Scientist: The target is an isochorismatase-like domain-containing protein.

Target sequence: MACIPGALPFAFDFDPASTALIVIDMQRDFVEPGGFGASLGNDVTRLQAIIPTVAALIQAARNAGLPVIHTRECHKPDLSDLPPAKRDRGSPSLRIGDPGPMGRILIAGEPGADIIPELAPLPAEIVLDKPGKGAFYATPLADHLARLGVRSLIFAGVTTEVCVQTTMREANDRGFACLLAEDATESYFPAFKAAAVKMIRAQGGIVGWTAFTAEIATALKGGAE

Starting minibinder sequence: SEKEAENEAAIIKMLMEARQVAAAYFAELKKLNPKLAQEFQAEAFPALEELSDFLYENADDIEKVKKRLEEFLKFLLESYEKYKKLAQ

Computed backbone of the complex, before any changes:
Amino acid sequence: MACIPGALPFAFDFDPASTALIVIDMQRDFVEPGGFGASLGNDVTRLQAIIPTVAALIQAARNAGLPVIHTRECHKPDLSDLPPAKRDRGSPSLRIGDPGPMGRILIAGEPGADIIPELAPLPAEIVLDKPGKGAFYATPLADHLARLGVRSLIFAGVTTEVCVQTTMREANDRGFACLLAEDATESYFPAFKAAAVKMIRAQGGIVGWTAFTAEIATALKGGAE
Amino acid sequence: SEKEAENEAAIIKMLMEARQVAAAYFAELKKLNPKLAQEFQAEAFPALEELSDFLYENADDIEKVKKRLEEFLKFLLESYEKYKKLAQ
């Protein structure tokens, strides 16, 4: 058993042997200046700023032998998994599947859909393509977690209030203990990150716990002993 | 912006310090009296959540953030000393 005594809303106990790290949507299209997110007018500097912290969290998970699961929000080239309601949202000139500066926007196999090279997955690590904001919907995530004997999840990635929070809420409904690595997640909008973090730990952890990457890394080292 | 990222990094460092101090006080009280340690946690950890919310919401005003942190650390020390005395 490992413990993060400074976790909020209170100390978080977990078993590293049944814990996985999920890194949400650290994709070029969302994080890089030349990607889809930047083309929509978003300031990507906040997302870029967490890259070293996410990398450190991944390395801590690897050193402790935790499964590391990476997600990508993306769609098939023929758009067969893209509902009209999702495609028709936003700017009519920048839709999923349209040409963008990094290939077709959020399409599997295009450069923009790739995880950023700074966080390249290892061959043994799971990479999940998801058509939704949450990582459980229409993916084998639940089956992977069951096979791995996972009961607790540590979350990192982007954006805090959309894909990260949606996935945490899905996991919470499924009975997983959820921990957000608070400094390894970010939003294009500071107020949205602040609100999402608050929502997650409100009412005695109604969705889960939050902690910082250094605290998580310390707990993983102590548990490995 | 780069400045916004720097401000957030500074706040995270302050919040990490605050959490470390609170956790250390809790651990010390737990050794003396687990019930009083739980009472300290019930008082101190909601205040930690309020500090966290305040610092994120005021990230661009370093003086305001520093003042709030100082007030919190004073509160935390006073709460710790109160429960330590009760445990003796």

All structures and effects on binding here are computed, not measured.

What does I12H do in the binder's first helix?

Colleague: It is predicted to be damaging. Ile12 rests against the target's Asp183 and Phe212. Histidine keeps both contacts and adds a hydrogen bond to Asp183, but binder Ser1 loses its backbone hydrogen bonds to target Asp43 and Thr45. A polar ring may suit Phe212 less well than isoleucine does. The starting design remains the template, the design on which replacements are made.

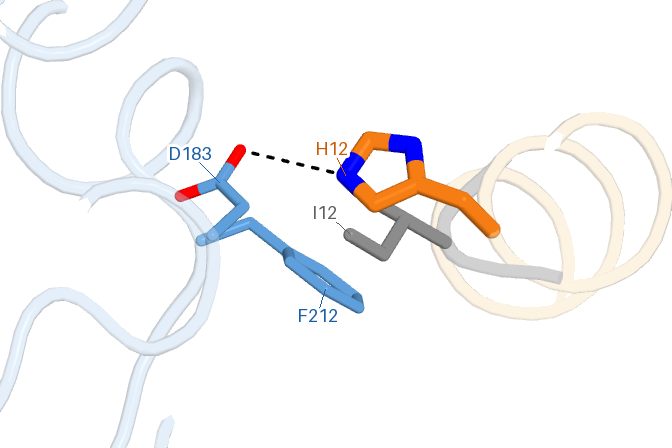
I12H is shown with target Asp183 and Phe212, with the old side chain gray, the new one orange and target residues blue. Each close-up shows one of several predicted models, with close polar atoms joined by dashes; the description keeps to bonds found in a majority of the models.

Scientist: What about E49H, in the second helix?

Colleague: That replacement is predicted to be advantageous, and it enters the template. Glu49 lies against target Leu8, Pro9 and Arg201, and histidine keeps only the latter two. Meanwhile, binder Arg19 gains a hydrogen bond to the backbone of target Gly6, so the benefit may come from adjustments elsewhere.

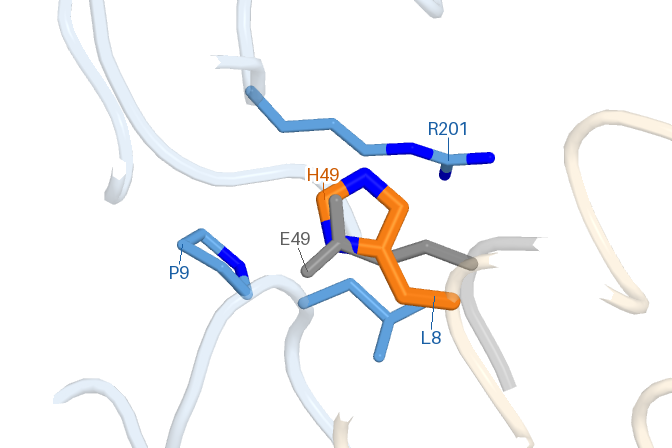
E49H is shown with target Leu8, Pro9 and Arg201.

Scientist: And A27E in the first helix, with L77K in the third?

Colleague: The pair is predicted to be severely damaging. Neither position has a steady target contact before or after, though binder Arg19 loses its bond to target Gly6. Putting charges in place of nonpolar side chains might disturb the binder's fold, but neither replacement can be singled out.

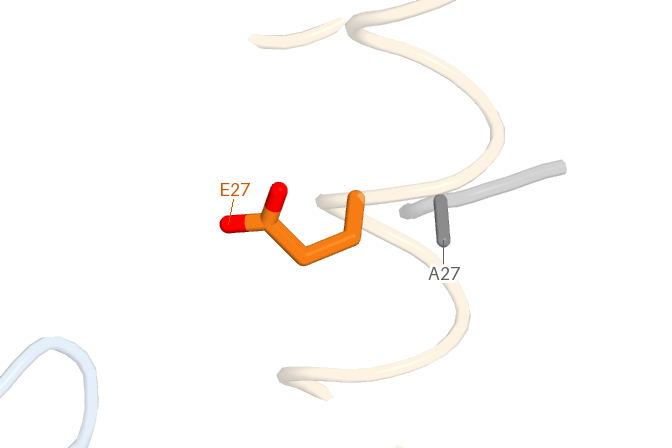
A27E is shown, with no target residue close enough to draw.

Scientist: Suppose L77K comes with M16I, in the first helix.

Colleague: This variant is also predicted to be very damaging. Met16 touches target Phe212, and isoleucine touches both Phe212 and Glu215. Elsewhere, the salt bridge from binder Glu8 to target Lys193 disappears. The pairing leaves each replacement's share unclear.

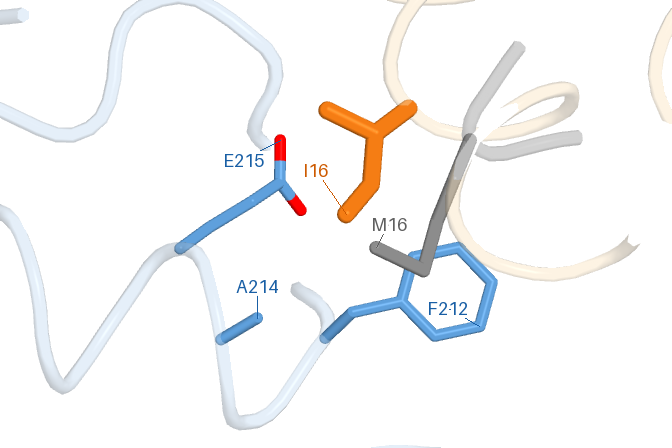
M16I is shown with target Phe212, Ala214 and Glu215.

Scientist: How does E70L fare, in the third helix?

Colleague: It is predicted to be tolerated, with essentially no change, and is not carried forward. Neither glutamate nor leucine steadily contacts the target from here, which probably explains the indifference.

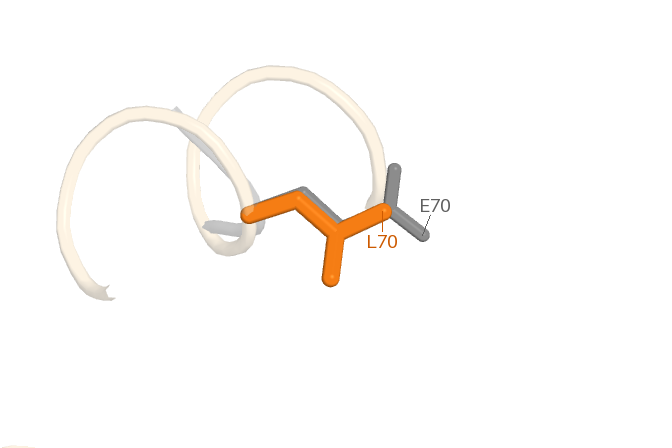
E70L is shown, with no target residue near enough to include.

Scientist: What does M16I do alone?

Colleague: On its own, it is predicted to be strongly damaging. The template has Met16 against target Phe212, but this variant cannot be placed reliably on the target. Isoleucine branches close to the backbone and may fit this template less readily than flexible methionine. That could also account for the result with L77K.

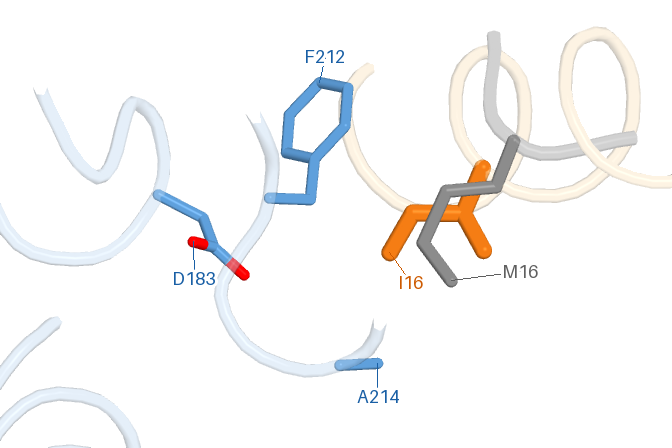
M16I is shown with target Asp183, Phe212 and Ala214.

Scientist: And M16I with V21A, also in the first helix?

Colleague: Again, the prediction is severely damaging. Ile16 retains the contact with target Phe212, while neither valine nor alanine at binder position 21 engages the target steadily. The second helix gains contacts with target Leu8, but binder Glu4 loses target Arg46 and Pro190. New contacts alone do not mean a better design.

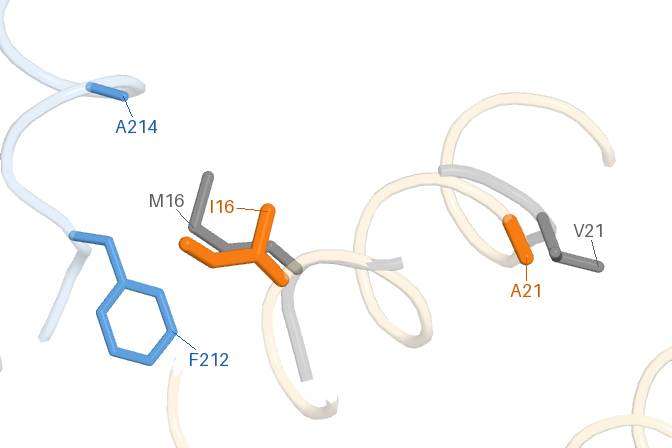
M16I and V21A are shown with target Phe212 and Ala214.

Scientist: What happens with I12R and L15K, both in the first helix?

Colleague: Together they are predicted to be highly damaging. Ile12 and Leu15 both give target Phe212 a nonpolar surface to lie against. The variant has no dependable modelled arrangement, so its contacts are unknown. Long, charged side chains plausibly make poor substitutes around that ring, even with the target's acidic Asp183 nearby.

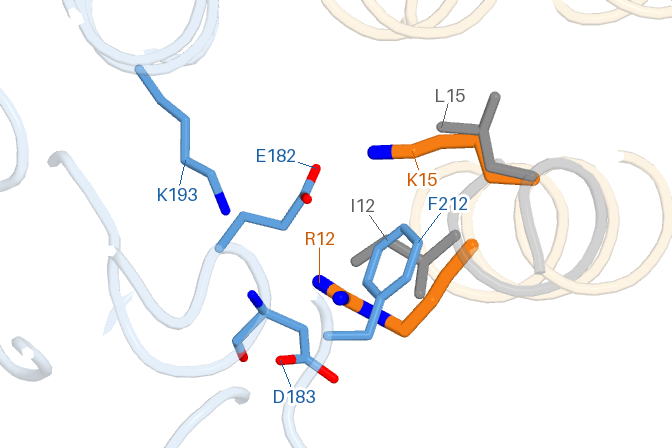
I12R and L15K are laid onto the template's pose beside target Glu182, Asp183, Lys193 and Phe212.

Scientist: How about F45Y, in the second helix?

Colleague: It is predicted to be very damaging. Phe45 meets target Phe10 in the starting design, whereas the tyrosine variant's placement is uncertain. Tyrosine adds only a hydroxyl, which may lack room or a hydrogen-bond partner beside this largely nonpolar target loop.

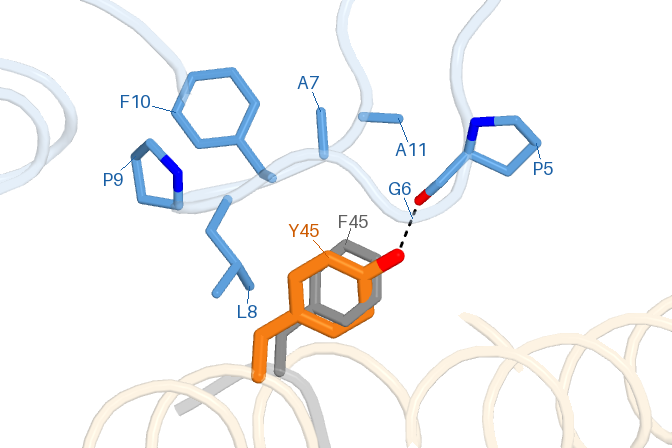
F45Y is shown with the target stretch from Pro5 to Ala11.

Scientist: Back in the first helix, what does I12Y do?

Colleague: Tyrosine there is predicted to be severely damaging. Ile12 fits against target Asp183 and Phe212, and no trustworthy pose emerges once it is replaced. Taken with the histidine variant, this suggests that the site prefers a compact aliphatic side chain to a ring.

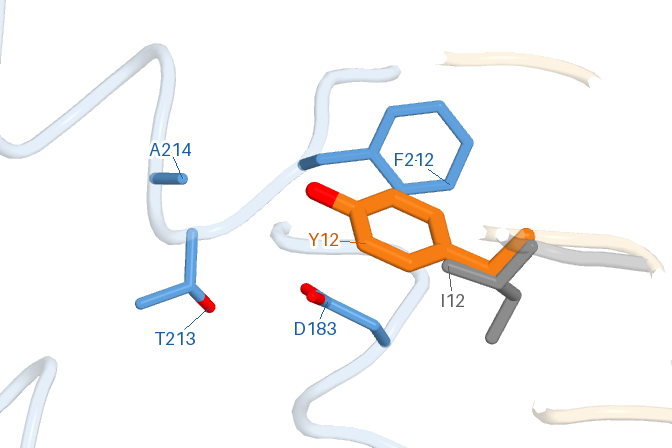
I12Y is laid onto the template's pose beside target Asp183, Phe212, Thr213 and Ala214.

Scientist: What about M16I with S52E, in the second helix?

Colleague: This combination is predicted to be advantageous, and both replacements join His49 in the template. Ser52 donates or accepts a hydrogen bond with target Arg201, whereas Glu52 forms a salt bridge with it, despite lying near the target's similarly charged Glu182. The binder shifts, and Ile16 touches target Glu215 as well as Phe212. Binder Gln41 gains a hydrogen bond to the backbone of target Pro9, and binder Phe45 reaches target Leu8 and Arg201.

Since M16I alone does so poorly on the same template, S52E makes the difference, perhaps by favoring a pose that accommodates isoleucine. Its effect without M16I is unknown.

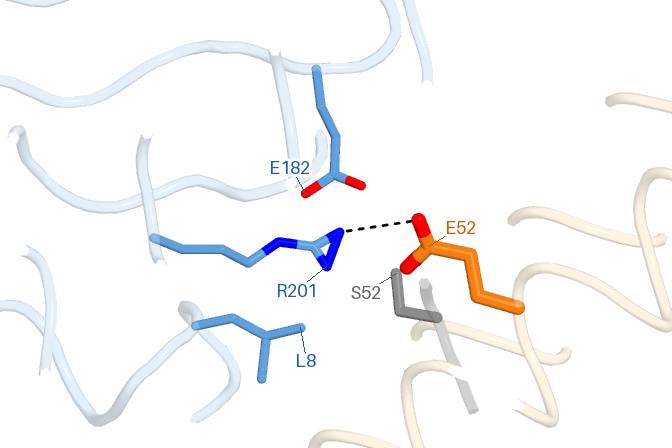
S52E is shown with target Leu8, Glu182 and Arg201.

Scientist: And Y25L in the first helix, with L76I in the third?

Colleague: The pair is predicted to be tolerated, making little difference, so the template stays as it is. Neither position has a lasting target contact in either form, and both remain hydrophobic, which may preserve the fold.

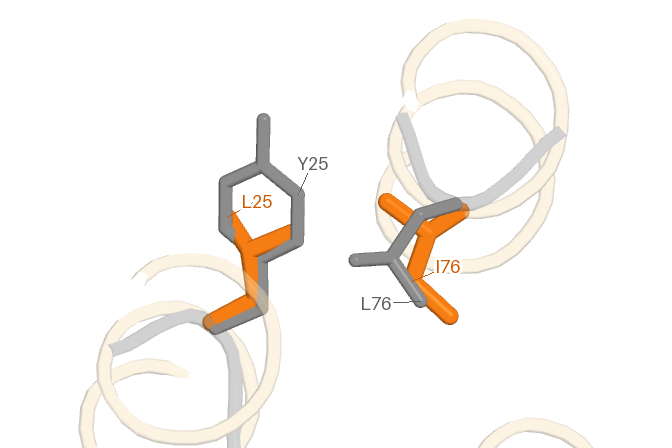
Y25L and L76I are shown, with no target residue close enough to draw.

Scientist: What follows from I12L and I16N in the first helix?

Colleague: A strongly damaging effect is predicted. In the template both isoleucines touch target Phe212, with Ile12 also against target Asp183 and Ile16 against target Glu215. The variant cannot be positioned with confidence. Asparagine's polarity, leucine's different shape or both could spoil this patch.

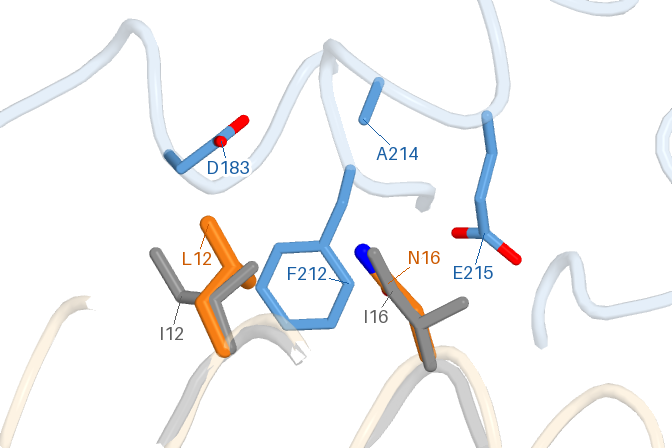
I12L and I16N are laid onto the template's pose beside target Asp183, Phe212, Ala214 and Glu215.

Scientist: Farther along that helix, how does A23F fare?

Colleague: It is predicted to be highly damaging. Ala23 touches only target Pro5, while phenylalanine spreads across Pro5, Gly6, Ala7 and Leu8. However, binder Gln41 loses its bond to target Pro9, and binder Arg19 and Phe45 lose contact with target Gly6 and Leu8, respectively. The large ring seems to crowd other binder residues off the loop.

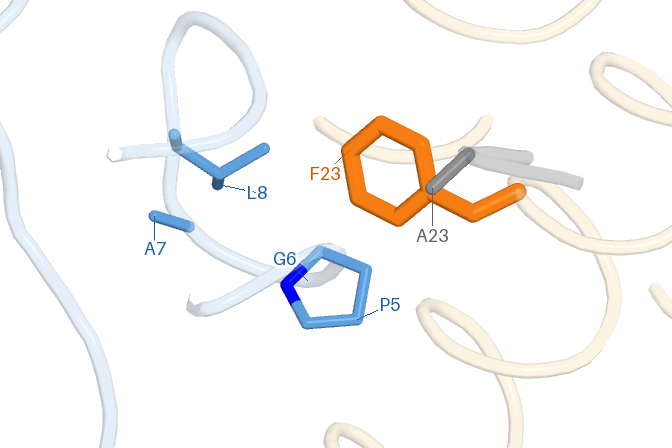
A23F is shown with target Pro5, Gly6, Ala7 and Leu8.

Scientist: What about A22R in the first helix, with H49D in the second?

Colleague: That variant is predicted to be tolerated, about level with the template, and is not kept. Ala22 has no steady target contact, and arginine only grazes the loop around target Leu8. His49 touches target Lys198 and hydrogen-bonds to Arg201, while aspartate makes a salt bridge to Arg201. That gain may be offset as binder Gln41 loses target Pro9 and binder Phe45 loses target Leu8 and Arg201.

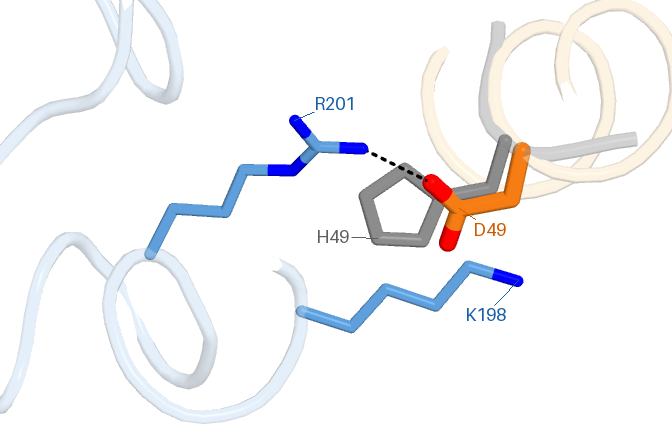
H49D is shown with target Lys198 and Arg201.

Scientist: And Q20N in the first helix, with H49E?

Colleague: These are predicted to be advantageous together, and both enter the template. Gln20 has no steady target partner, but the shorter asparagine hydrogen-bonds to the backbone of target Gly6. Glu49 trades histidine's contacts for a salt bridge with target Arg201 and also lies against that residue. This reverses the earlier E49H, so the preference at position 49 may depend on the pose, or Asn20 may supply the benefit.

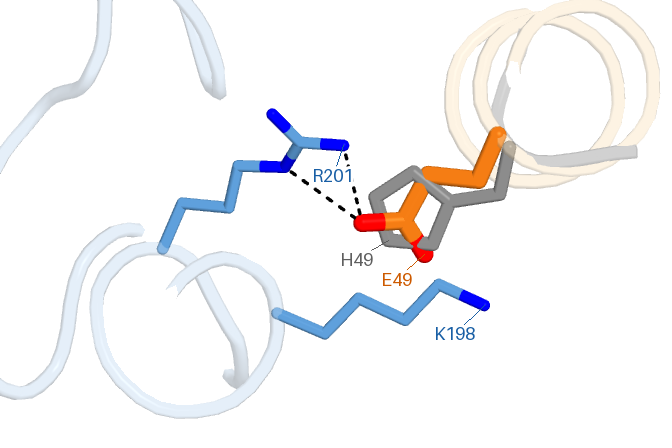
H49E is shown with target Lys198 and Arg201.

Scientist: What do I12V and I16L do in the first helix?

Colleague: They are predicted to be severely damaging as a pair. The smaller Val12 keeps target Phe212 but loses Asp183, and Leu16 keeps both target Phe212 and Glu215. Elsewhere, binder Arg19 gains a salt bridge to target Glu215, while binder Gln41 loses its bond to target Pro9, and binder Phe45 and Glu49 no longer nestle against target Arg201. Both replacements are hydrophobic, so exact shape appears to matter.

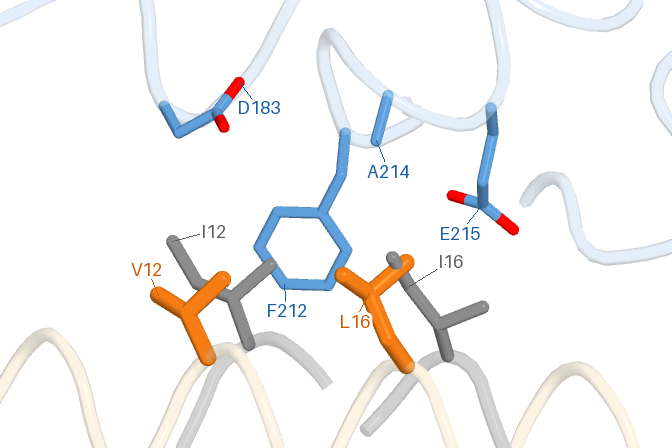
I12V and I16L are shown with target Asp183, Phe212, Ala214 and Glu215.

Scientist: Which design is best overall?

Colleague: The current template, which differs from the start by M16I, Q20N and S52E. It is predicted to be far better than the starting design, and its interface is modelled with confidence.

Final sequence: SEKEAENEAAIIKMLIEARNVAAAYFAELKKLNPKLAQEFQAEAFPALEELEDFLYENADDIEKVKKRLEEFLKFLLESYEKYKKLAQ

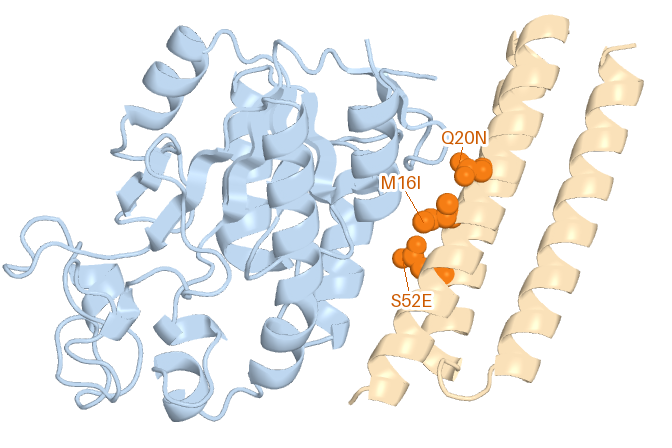
The whole final complex is shown with the target pale blue, the binder pale orange and the side chains that differ from the start as orange spheres.

Scientist: So what does this target want from a binder?

Colleague: The predictions favor a closely fitted nonpolar patch around target Phe212, made by binder Ile12, Leu15 and Ile16, with Ile16 favored only alongside Glu52. They also favor acidic side chains facing the target's basic ones: binder Glu49 and Glu52 pair with Arg201, and binder Asp53 with Lys198. Binder Arg19 supplies the opposite charge for target Glu182.

Along the target loop from Pro5 to Pro9, the favored binder has a small Ala23, a nonpolar aromatic Phe45, and the amides Asn20 and Gln41 for hydrogen bonds to the target backbone. The predictions argue against rings at binder position 12, bulk at 23 and tyrosine at 45. They also disfavor paired replacements that add charge or polarity to the patch around target Phe212, or even subtly reshape it.